# An antibody Fv against a viral ubiquitinyl hydrolase

The target was ubiquitinyl hydrolase 1 from a viral metagenome. Its site combined helices, strands and loops, with hydrophobic side chains lying among polar and charged ones.

Target sequence: MSCLFNSLSHFIPENSFVLRQKICDYLLENKPIIDGLDTAFVLSMEQPNYIQQMRSTNTWGGGIEIQCACNLWELRVLVRNDRDHGRIIEFIPLSGKVSKTIRLYWTGGHYEPIRESHLEI

Starting Fv: VH: EVQLLESGGGLVQPGGSLRLSCAASGFTFSKYPMSWVRQAPGKGLEWVSSIGAYDDLTYYADSVKGRFTISRDNSKNTLYLQMNSLRAEDTAVYYCARLPILIYDFYPGEPVWGQGTTVTVSS VL: QAVLTQPASLSASPGASASLTCTLRSGINVGRRHIYWYQQKPGSPPQYLLRYFSDSDKQQGSGVPSRFSGSKDASANAGILLISGLQSEDEADYYCMIWQGSAEVFGGGTKLTVL

In silico complex, binder last:
Amino acid sequence: MSCLFNSLSHFIPENSFVLRQKICDYLLENKPIIDGLDTAFVLSMEQPNYIQQMRSTNTWGGGIEIQCACNLWELRVLVRNDRDHGRIIEFIPLSGKVSKTIRLYWTGGHYEPIRESHLEI
Amino acid sequence: EVQLLESGGGLVQPGGSLRLSCAASGFTFSKYPMSWVRQAPGKGLEWVSSIGAYDDLTYYADSVKGRFTISRDNSKNTLYLQMNSLRAEDTAVYYCARLPILIYDFYPGEPVWGQGTTVTVSS
Amino acid sequence: QAVLTQPASLSASPGASASLTCTLRSGINVGRRHIYWYQQKPGSPPQYLLRYFSDSDKQQGSGVPSRFSGSKDASANAGILLISGLQSEDEADYYCMIWQGSAEVFGGGTKLTVL
Repeated sequence: MSCLFNSLSHFIPENSFVLRQKICDYLLENKPIIDGLDTAFVLSMEQPNYIQQMRSTNTWGGGIEIQCACNLWELRVLVRNDRDHGRIIEFIPLSGKVSKTIRLYWTGGHYEPIRESHLEI
Repeated sequence: EVQLLESGGGLVQPGGSLRLSCAASGFTFSKYPMSWVRQAPGKGLEWVSSIGAYDDLTYYADSVKGRFTISRDNSKNTLYLQMNSLRAEDTAVYYCARLPILIYDFYPGEPVWGQGTTVTVSS
Repeated sequence: QAVLTQPASLSASPGASASLTCTLRSGINVGRRHIYWYQQKPGSPPQYLLRYFSDSDKQQGSGVPSRFSGSKDASANAGILLISGLQSEDEADYYCMIWQGSAEVFGGGTKLTVL
């Protein structure tokens, strides 16, 4: 299920498979995703063989992969959670450098991009 | 409702052993990392050990490393702390805690603490 | 130098506000850390109050009144727990916590007295 990576490819000039692999490479290099936390520790709390499983297009991406994308492409990502009364979760690069803000819907099993013409969150 | 219930505390002599248990209910136990946090009488909170959703990834404070072993049985919804070579400074109330999923679970659980079980290490 | 520093005690009057600080050690940037806050009354386990990262990334604990709120003071490198409209039941010990590596690191705690 590549819906997150398809949504990101709307804003990043890479196809969804390449995006997925670059994000997985970021994780494999143990690069930070949460300040003060070891990335290997974070992944161990999710599931065994996390990175190997995430490389498969049959695996759904989530917040860890969004944070990786923020760091790799200097994105601020706002995710509207339609399952939680439209609550917004903000992802920012750990560097603090933001080149672009993008918006996504999360519908409880599917990510969709929010088009620029809809400026409301 | 989310509940954590510790047991297995008691009075033990220095050098002795105890095994603490924490029975979990009201949530999908195997999804959450867990920890033990202790509080010595009149003192603050001290992290002791954490375990990932699976029992092969464990972490310990330096003060207990080599003496304590954290484990879990996901089929029984139970967290354990095996405490060996106990010392007087291990005297504390021991709390079981459910940790949040650390990054961006869109159905996040908040941290939850048990009621604690008291360990007294005294001659 | 401690990772997190909290004043040992603080007093405030009923109906007033209390601002509890949690100062991070030099080299740890408060702007980039999730700050967790816990309340503990005598004889009871700690209870989760809230987590604050930013105004758009925060969480109120279940059943925690809105008069409890989190913020940060970047110039002081500190997390802030604000308790407005103080009530006698707010008299308790308050702990902050951050993640460091694989560890939960707690502050020393602040005893809040409501006179």

Numbering is sequential along each chain and follows no antibody scheme. All structures here were modeled, so every effect on binding is a prediction, not a measurement.

At the start, CDR-H2 lay against target Phe41, Ser44, Met45 and the loop that follows them, while CDR-H3 reached toward target Val79, Ile89, Phe91, Trp106 and Tyr111. CDR-L1 and CDR-L3 met the target loop around Asp35 and Gly36.

## Heavy-chain A53P/Y104F

Computed binding went up with A53P/Y104F, which became the running best. In CDR-H2, Ala53 had only grazed target Ser44 and Met45, whereas proline settled against Met45. In CDR-H3, Phe104 lacked the hydroxyl for tyrosine's hydrogen bond to target Gln67 and sat more loosely on Gly63 and Phe91. Light-chain Gly101 also gained a backbone hydrogen bond to target Asp38. Better nonpolar cover of Met45 may have helped, but neither change was tested alone.

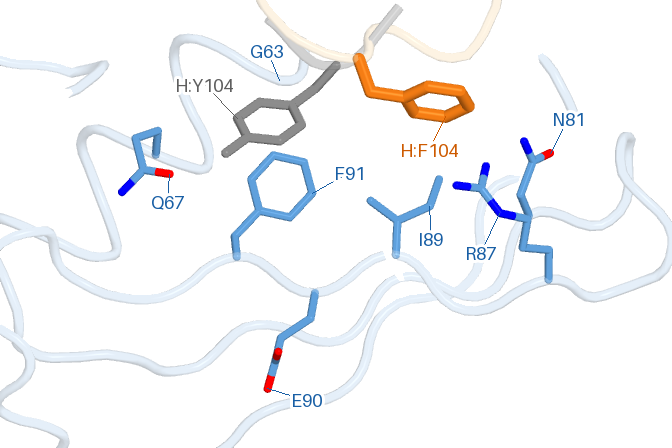
Heavy-chain Y104F near target Gly63, Gln67 and Phe91, with the old side chain gray, the new one orange and target residues blue. Dashes in these pictures mark polar contacts in a single prediction; the text follows the consensus of the predictions, so the two can differ.

## Light-chain R32V/S102W

R32V/S102W sent computed binding down sharply. Arg32 in CDR-L1 had formed a salt bridge with target Asp35, and Ser102 in CDR-L3 had rested on target Phe41. The variant could not be placed reliably, so a poor fit of either the branched valine or the bulky tryptophan remained conjecture.

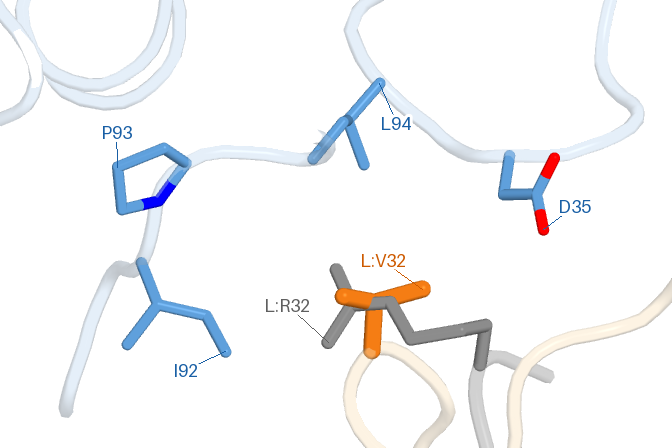
Light-chain R32V beside target Asp35, Ile92 and Leu94.

## Heavy-chain Y54H/Y59F/P100A/I103T

With Y54H/Y59F/P100A/I103T, computed binding stayed about level, and the running best stood. In CDR-H2, His54 kept target Pro48 but let go of Gln47, while Phe59 kept target Phe41 without tyrosine's hydrogen bond to Ser44. In CDR-H3, position 100 had no stable contact either way, and Thr103 gave up isoleucine's hold on target Ile34 and Ile64. Other contacts lapsed too, though heavy-chain Ile101 gained target Phe41, perhaps in compensation.

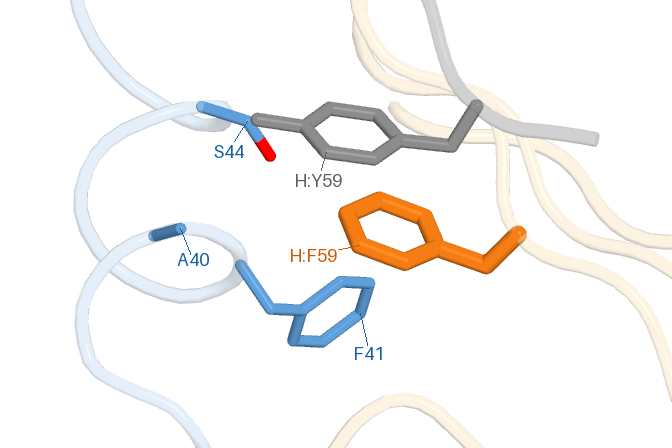
Heavy-chain Y59F beside target Ala40, Phe41 and Ser44.

## Heavy-chain L99D

Computed binding fell with L99D. This CDR-H3 leucine had brushed target Met45, and aspartate found no lasting partner. The Fv shifted, taking heavy-chain Phe106 off target Val79 and Ile89 and passing the salt bridge with target Asp35 from light-chain Arg32 to Arg33. A charge at the base of the loop may have disturbed its seating.

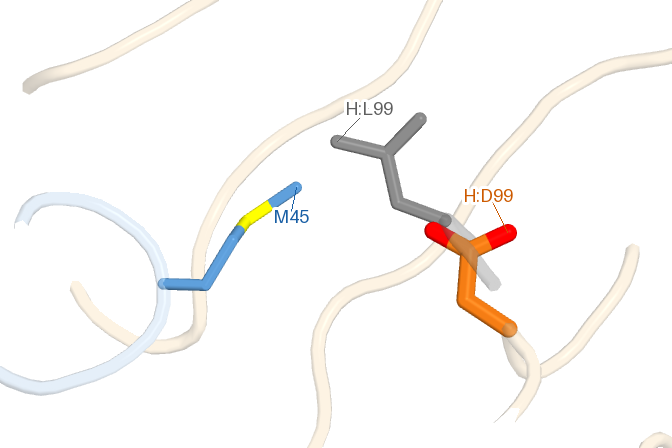
Heavy-chain L99D near target Met45.

## Heavy-chain F106I and light-chain S102L

Heavy-chain F106I with light-chain S102L brought a large drop in computed binding. Phe106 had nestled among target Val79, Ile89, Trp106 and Tyr111, and Ser102 against target Phe41. No dependable model of the complex emerged. Isoleucine may be a poor substitute for a flat ring among aromatics, although the larger light-chain residue could equally have been responsible.

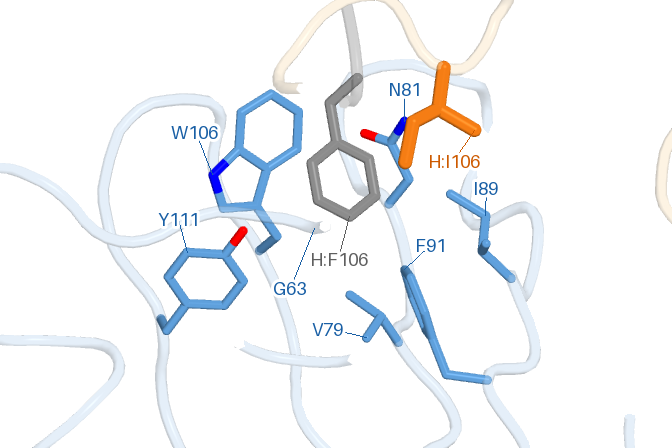
Heavy-chain F106I, overlaid on the earlier design's pose, among target Val79, Ile89, Trp106 and Tyr111.

## Light-chain R32Y

R32Y alone drove computed binding far down. Arginine had lain against target Asp35 and paired with its charge, whereas the tyrosine variant had no well-defined binding mode. Tyrosine both removes the charge and puts a rigid ring in place of a flexible chain, so the trouble may have been shape as much as the missing salt bridge.

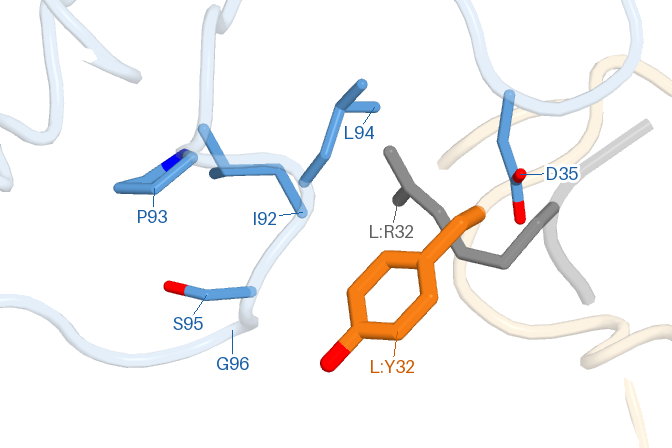
Light-chain R32Y near target Asp35 and the Ile92 to Gly96 loop.

## Heavy-chain Y54W/Y59R/L102I and light-chain R33Y

Computed binding went down steeply for heavy-chain Y54W/Y59R/L102I with light-chain R33Y. All the replaced residues had touched the target: Tyr54 at Gln47 and Pro48, Tyr59 at Phe41 and Ser44, Leu102 at Val42 and Met45, and Arg33 at Asp35. The new complex was too uncertain to show which change did the damage.

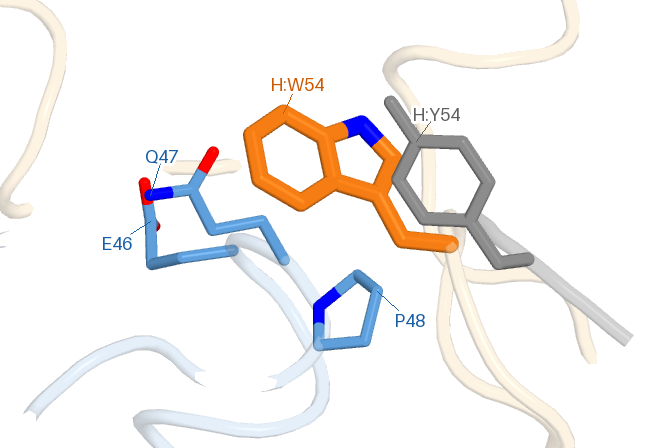
Heavy-chain Y54W, superposed on the earlier design's pose, beside target Glu46, Gln47 and Pro48.

## Light-chain R32G/G101S

R32G/G101S left computed binding roughly unchanged and was not kept. Gly32 lost the salt bridge and only skimmed target Asp35. Ser101 retained the backbone hydrogen bond to target Gly36 but not that to Asp38. As the Fv moved, heavy-chain Tyr59 switched its hydrogen bond from target Ser44 to Asp38, and heavy-chain Pro33 and Pro53 picked up target Phe41 and Ser44, respectively. The salt bridge thus seemed dispensable in this setting.

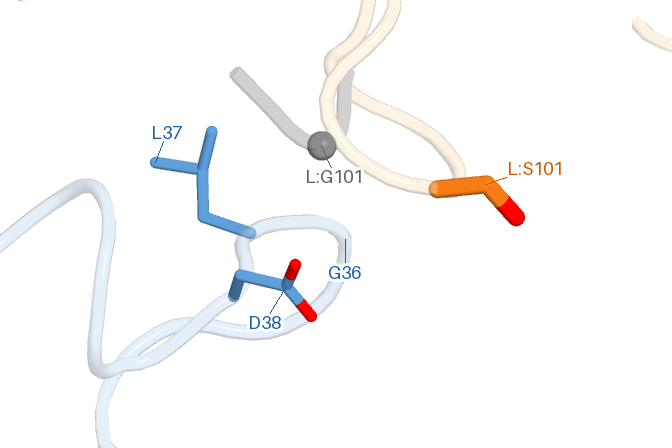
Light-chain G101S against target Gly36, Leu37 and Asp38.

## Light-chain W99Q

W99Q raised computed binding and was carried forward. The CDR-L3 tryptophan had covered target Leu37 and Phe41, while glutamine scarcely reached Leu37. The Fv resettled, however, bringing heavy-chain Ile101 onto target Phe41 and Met45 and letting light-chain Arg33 hydrogen-bond to the backbone of target Asp35. Removing the bulky indole probably allowed this seating, which appeared to outweigh losses including the light-chain Arg32 salt bridge.

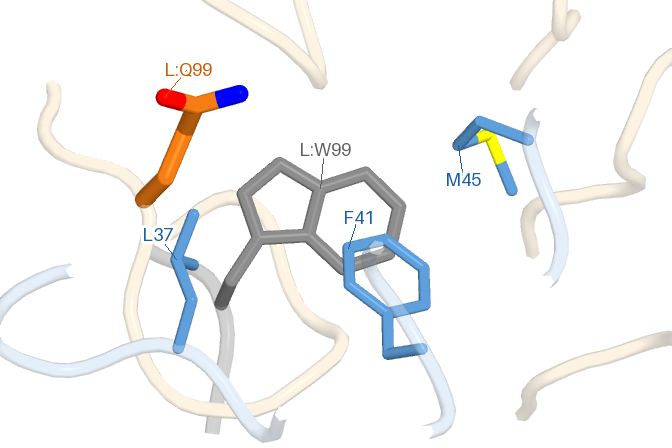
Light-chain W99Q near target Leu37, Phe41 and Met45.

## Heavy-chain I101K and light-chain R32G/F53Y/D57Y

Combining heavy-chain I101K with light-chain R32G/F53Y/D57Y lowered computed binding greatly. Ile101 had lain on target Phe41 and Met45, and Arg32 had hydrogen-bonded to the target backbone at Leu94 and Ser95. In CDR-L2, Phe53 and Asp57 had lined the target's Ile88 to Ile92 stretch. Lysine would plausibly suit a hydrophobic patch badly, but with several changes and no trustworthy structure, the cause stayed open.

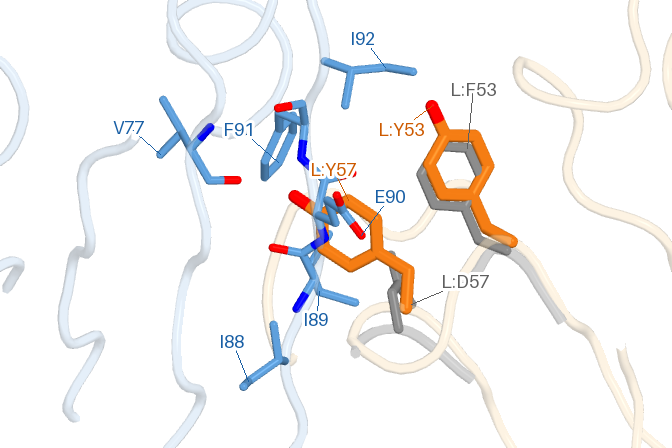
Light-chain F53Y/D57Y, laid onto the earlier design's pose, along target Ile88 to Ile92.

## Heavy-chain I101G

Computed binding dropped a long way with I101G. Isoleucine's contacts with target Phe41 and Met45 vanished, and glycine offered nothing steady in return. Light-chain Arg33 also came off target Asp35, though heavy-chain Pro108 gained target Asp84. The result suggested that this helix face needs hydrophobic cover, and glycine may also have loosened CDR-H3.

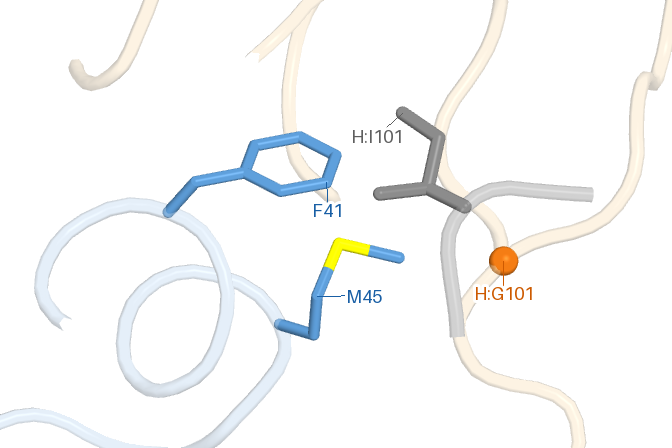
Heavy-chain I101G beside target Phe41 and Met45.

## Heavy-chain L102P/D105S/F106P and light-chain Q99Y

Heavy-chain L102P/D105S/F106P with light-chain Q99Y took computed binding down. Pro102 traded target Val42 for Leu37 while keeping Met45, and Ser105 grazed target Ile89 where aspartate had had no stable partner. Pro106 kept target Ile89, Trp106 and the backbone hydrogen bond to Asn81, but lost Val79 and Phe91. Tyr99 covered target Leu37 and Phe41, while heavy-chain Ile101 left Phe41 and Met45. As with tryptophan, a ring at light-chain 99 may have competed with that isoleucine.

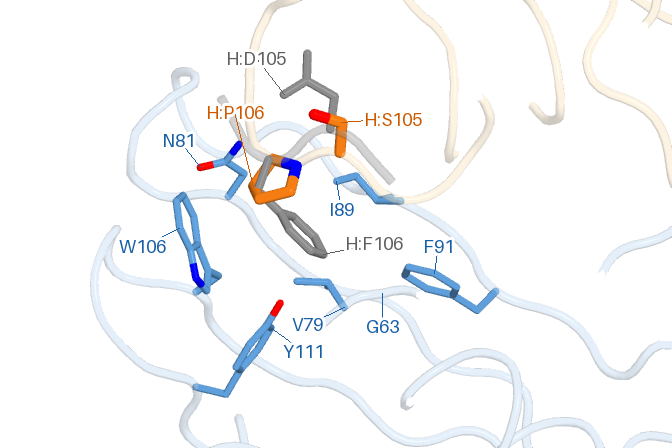
Heavy-chain D105S/F106P among target Val79, Asn81, Ile89, Phe91 and Trp106.

## Light-chain G101F

After G101F, computed binding was far lower. Glycine had hydrogen-bonded backbone to backbone with target Gly36 and Asp38, and the variant found no convincing placement. So close an approach probably left room for serine, as seen earlier, but not for a phenyl ring.

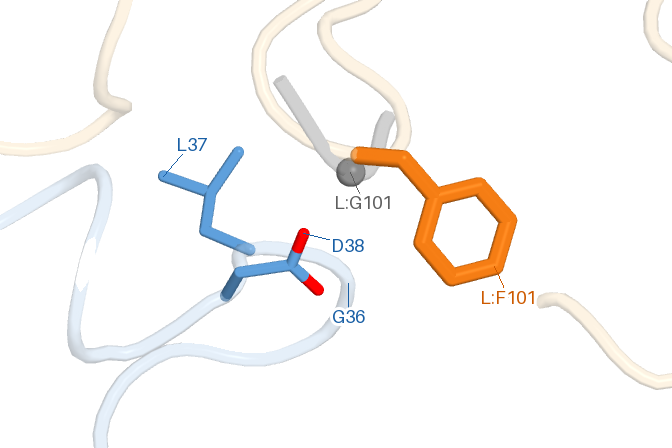
Light-chain G101F, overlaid on the earlier design's pose, against target Gly36 to Asp38.

## Heavy-chain Y54G and light-chain R32K/R51H/S102D

Computed binding fell heavily with heavy-chain Y54G and light-chain R32K/R51H/S102D. Gly54 abandoned target Met45 and Glu46. Lys32 kept target Asp35 and Leu94 but lost Ile92 and Ser95, while framework position 51 went on brushing target Arg87. Asp102 stayed on target Phe41, and neighboring light-chain Gly101 lost its bond to target Asp38. Both the missing tyrosine and a carboxylate against a phenyl ring were plausible costs, though neither was isolated.

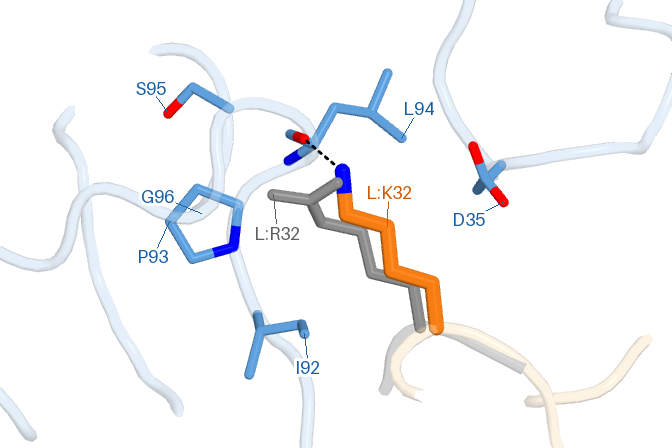
Light-chain R32K near target Asp35, Ile92, Leu94 and Ser95.

## Heavy-chain P53D

P53D pushed computed binding down severely. Proline had rested on target Met45, and with aspartate the complex could not be modeled with confidence. Since alanine had also been accommodated here, the position likely prefers a small nonpolar residue to a charge that must shed water beside methionine.

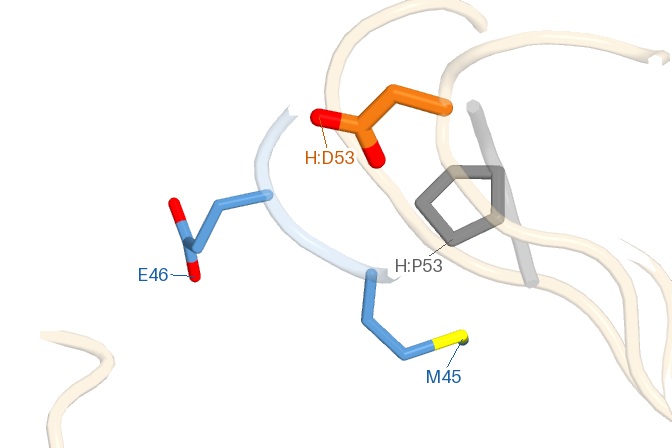
Heavy-chain P53D beside target Met45 and Glu46.

## Heavy-chain D55K/L102P/F104L/D105F

Computed binding rose with D55K/L102P/F104L/D105F, making it the running best. Where Asp105 had made no stable contact, Phe105 lodged among target Gly63, Ile66, Val79, Phe91, Trp106 and Tyr111, its backbone hydrogen-bonded to Asn81. It largely took over the role of heavy-chain Phe106, which left target Ile89.

Leu104 kept target Ile64 and gained Met45, while heavy-chain Ile103 took up target Ile34, previously touched by Phe104. Pro102 withdrew from target Val42 and Met45 to graze Ile89, and Lys55 lost aspartate's contact with target Pro48. A better-filled aromatic pocket was an attractive explanation, but the gain belonged to the changes together.

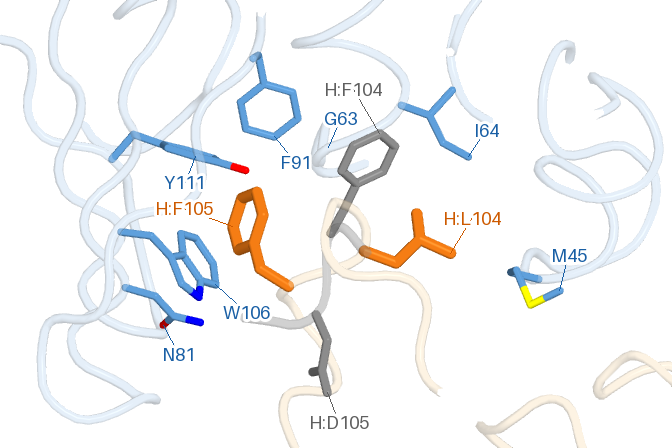
Heavy-chain F104L/D105F among target Met45, Ile64, Asn81, Phe91, Trp106 and Tyr111.

## Heavy-chain F105G

With F105G, computed binding went down. Glycine preserved neither the ring's pocket contacts nor the backbone bond to target Asn81. Heavy-chain Leu104, Phe106 and Pro108 also lost target Ile64, Gly62 and Asp84, respectively, suggesting that the ring had anchored the surrounding loop.

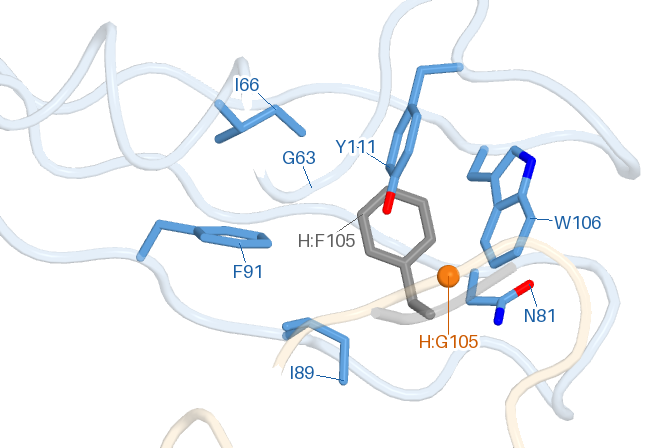
Heavy-chain F105G near target Ile66, Asn81, Phe91, Trp106 and Tyr111.

## Heavy-chain A53P/D55K/L102P/Y104L/D105F and light-chain W99Q

The best design overall carried these changes, with heavy-chain position 104 passing through phenylalanine on its way to leucine. Its computed binding was far above that of the start, and its interface was predicted with confidence.

Final Fv: VH: EVQLLESGGGLVQPGGSLRLSCAASGFTFSKYPMSWVRQAPGKGLEWVSSIGPYKDLTYYADSVKGRFTISRDNSKNTLYLQMNSLRAEDTAVYYCARLPIPILFFYPGEPVWGQGTTVTVSS VL: QAVLTQPASLSASPGASASLTCTLRSGINVGRRHIYWYQQKPGSPPQYLLRYFSDSDKQQGSGVPSRFSGSKDASANAGILLISGLQSEDEADYYCMIQQGSAEVFGGGTKLTVL

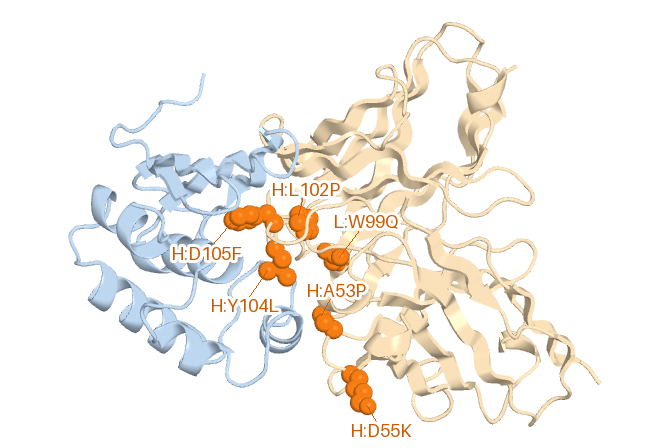
The whole final complex, with the target pale blue, the Fv pale orange and side chains that differ from the start as orange spheres.

## What the predictions favored

The predictions favored hydrophobic cover of two target surfaces. The pocket lined by Val79, Phe91, Trp106 and Tyr111 suited an aromatic ring, finally heavy-chain Phe105, with a backbone hydrogen bond to target Asn81 and nonpolar neighbors in CDR-H3. The helix face bearing target Phe41 and Met45 suited an aliphatic side chain at heavy-chain 101 and a compact nonpolar one at heavy-chain 53. Glutamine served better than tryptophan at light-chain 99, apparently by making room for that packing.

At the rim, the models favored a very small residue at light-chain 101, whose backbone could pair with target Gly36 and Asp38. Arginine fitted at light-chain 32, near target Asp35 and Leu94, although its salt bridge was not required and glycine was tolerated in one combination.

The changes to avoid were aspartate at heavy-chain 53 or 99, glycine at heavy-chain 101 or 105, and aromatic rings at light-chain 32 or 101. Every variant that replaced light-chain Ser102 also had much lower predicted binding, but always alongside other changes, so the case for keeping that serine remained tentative.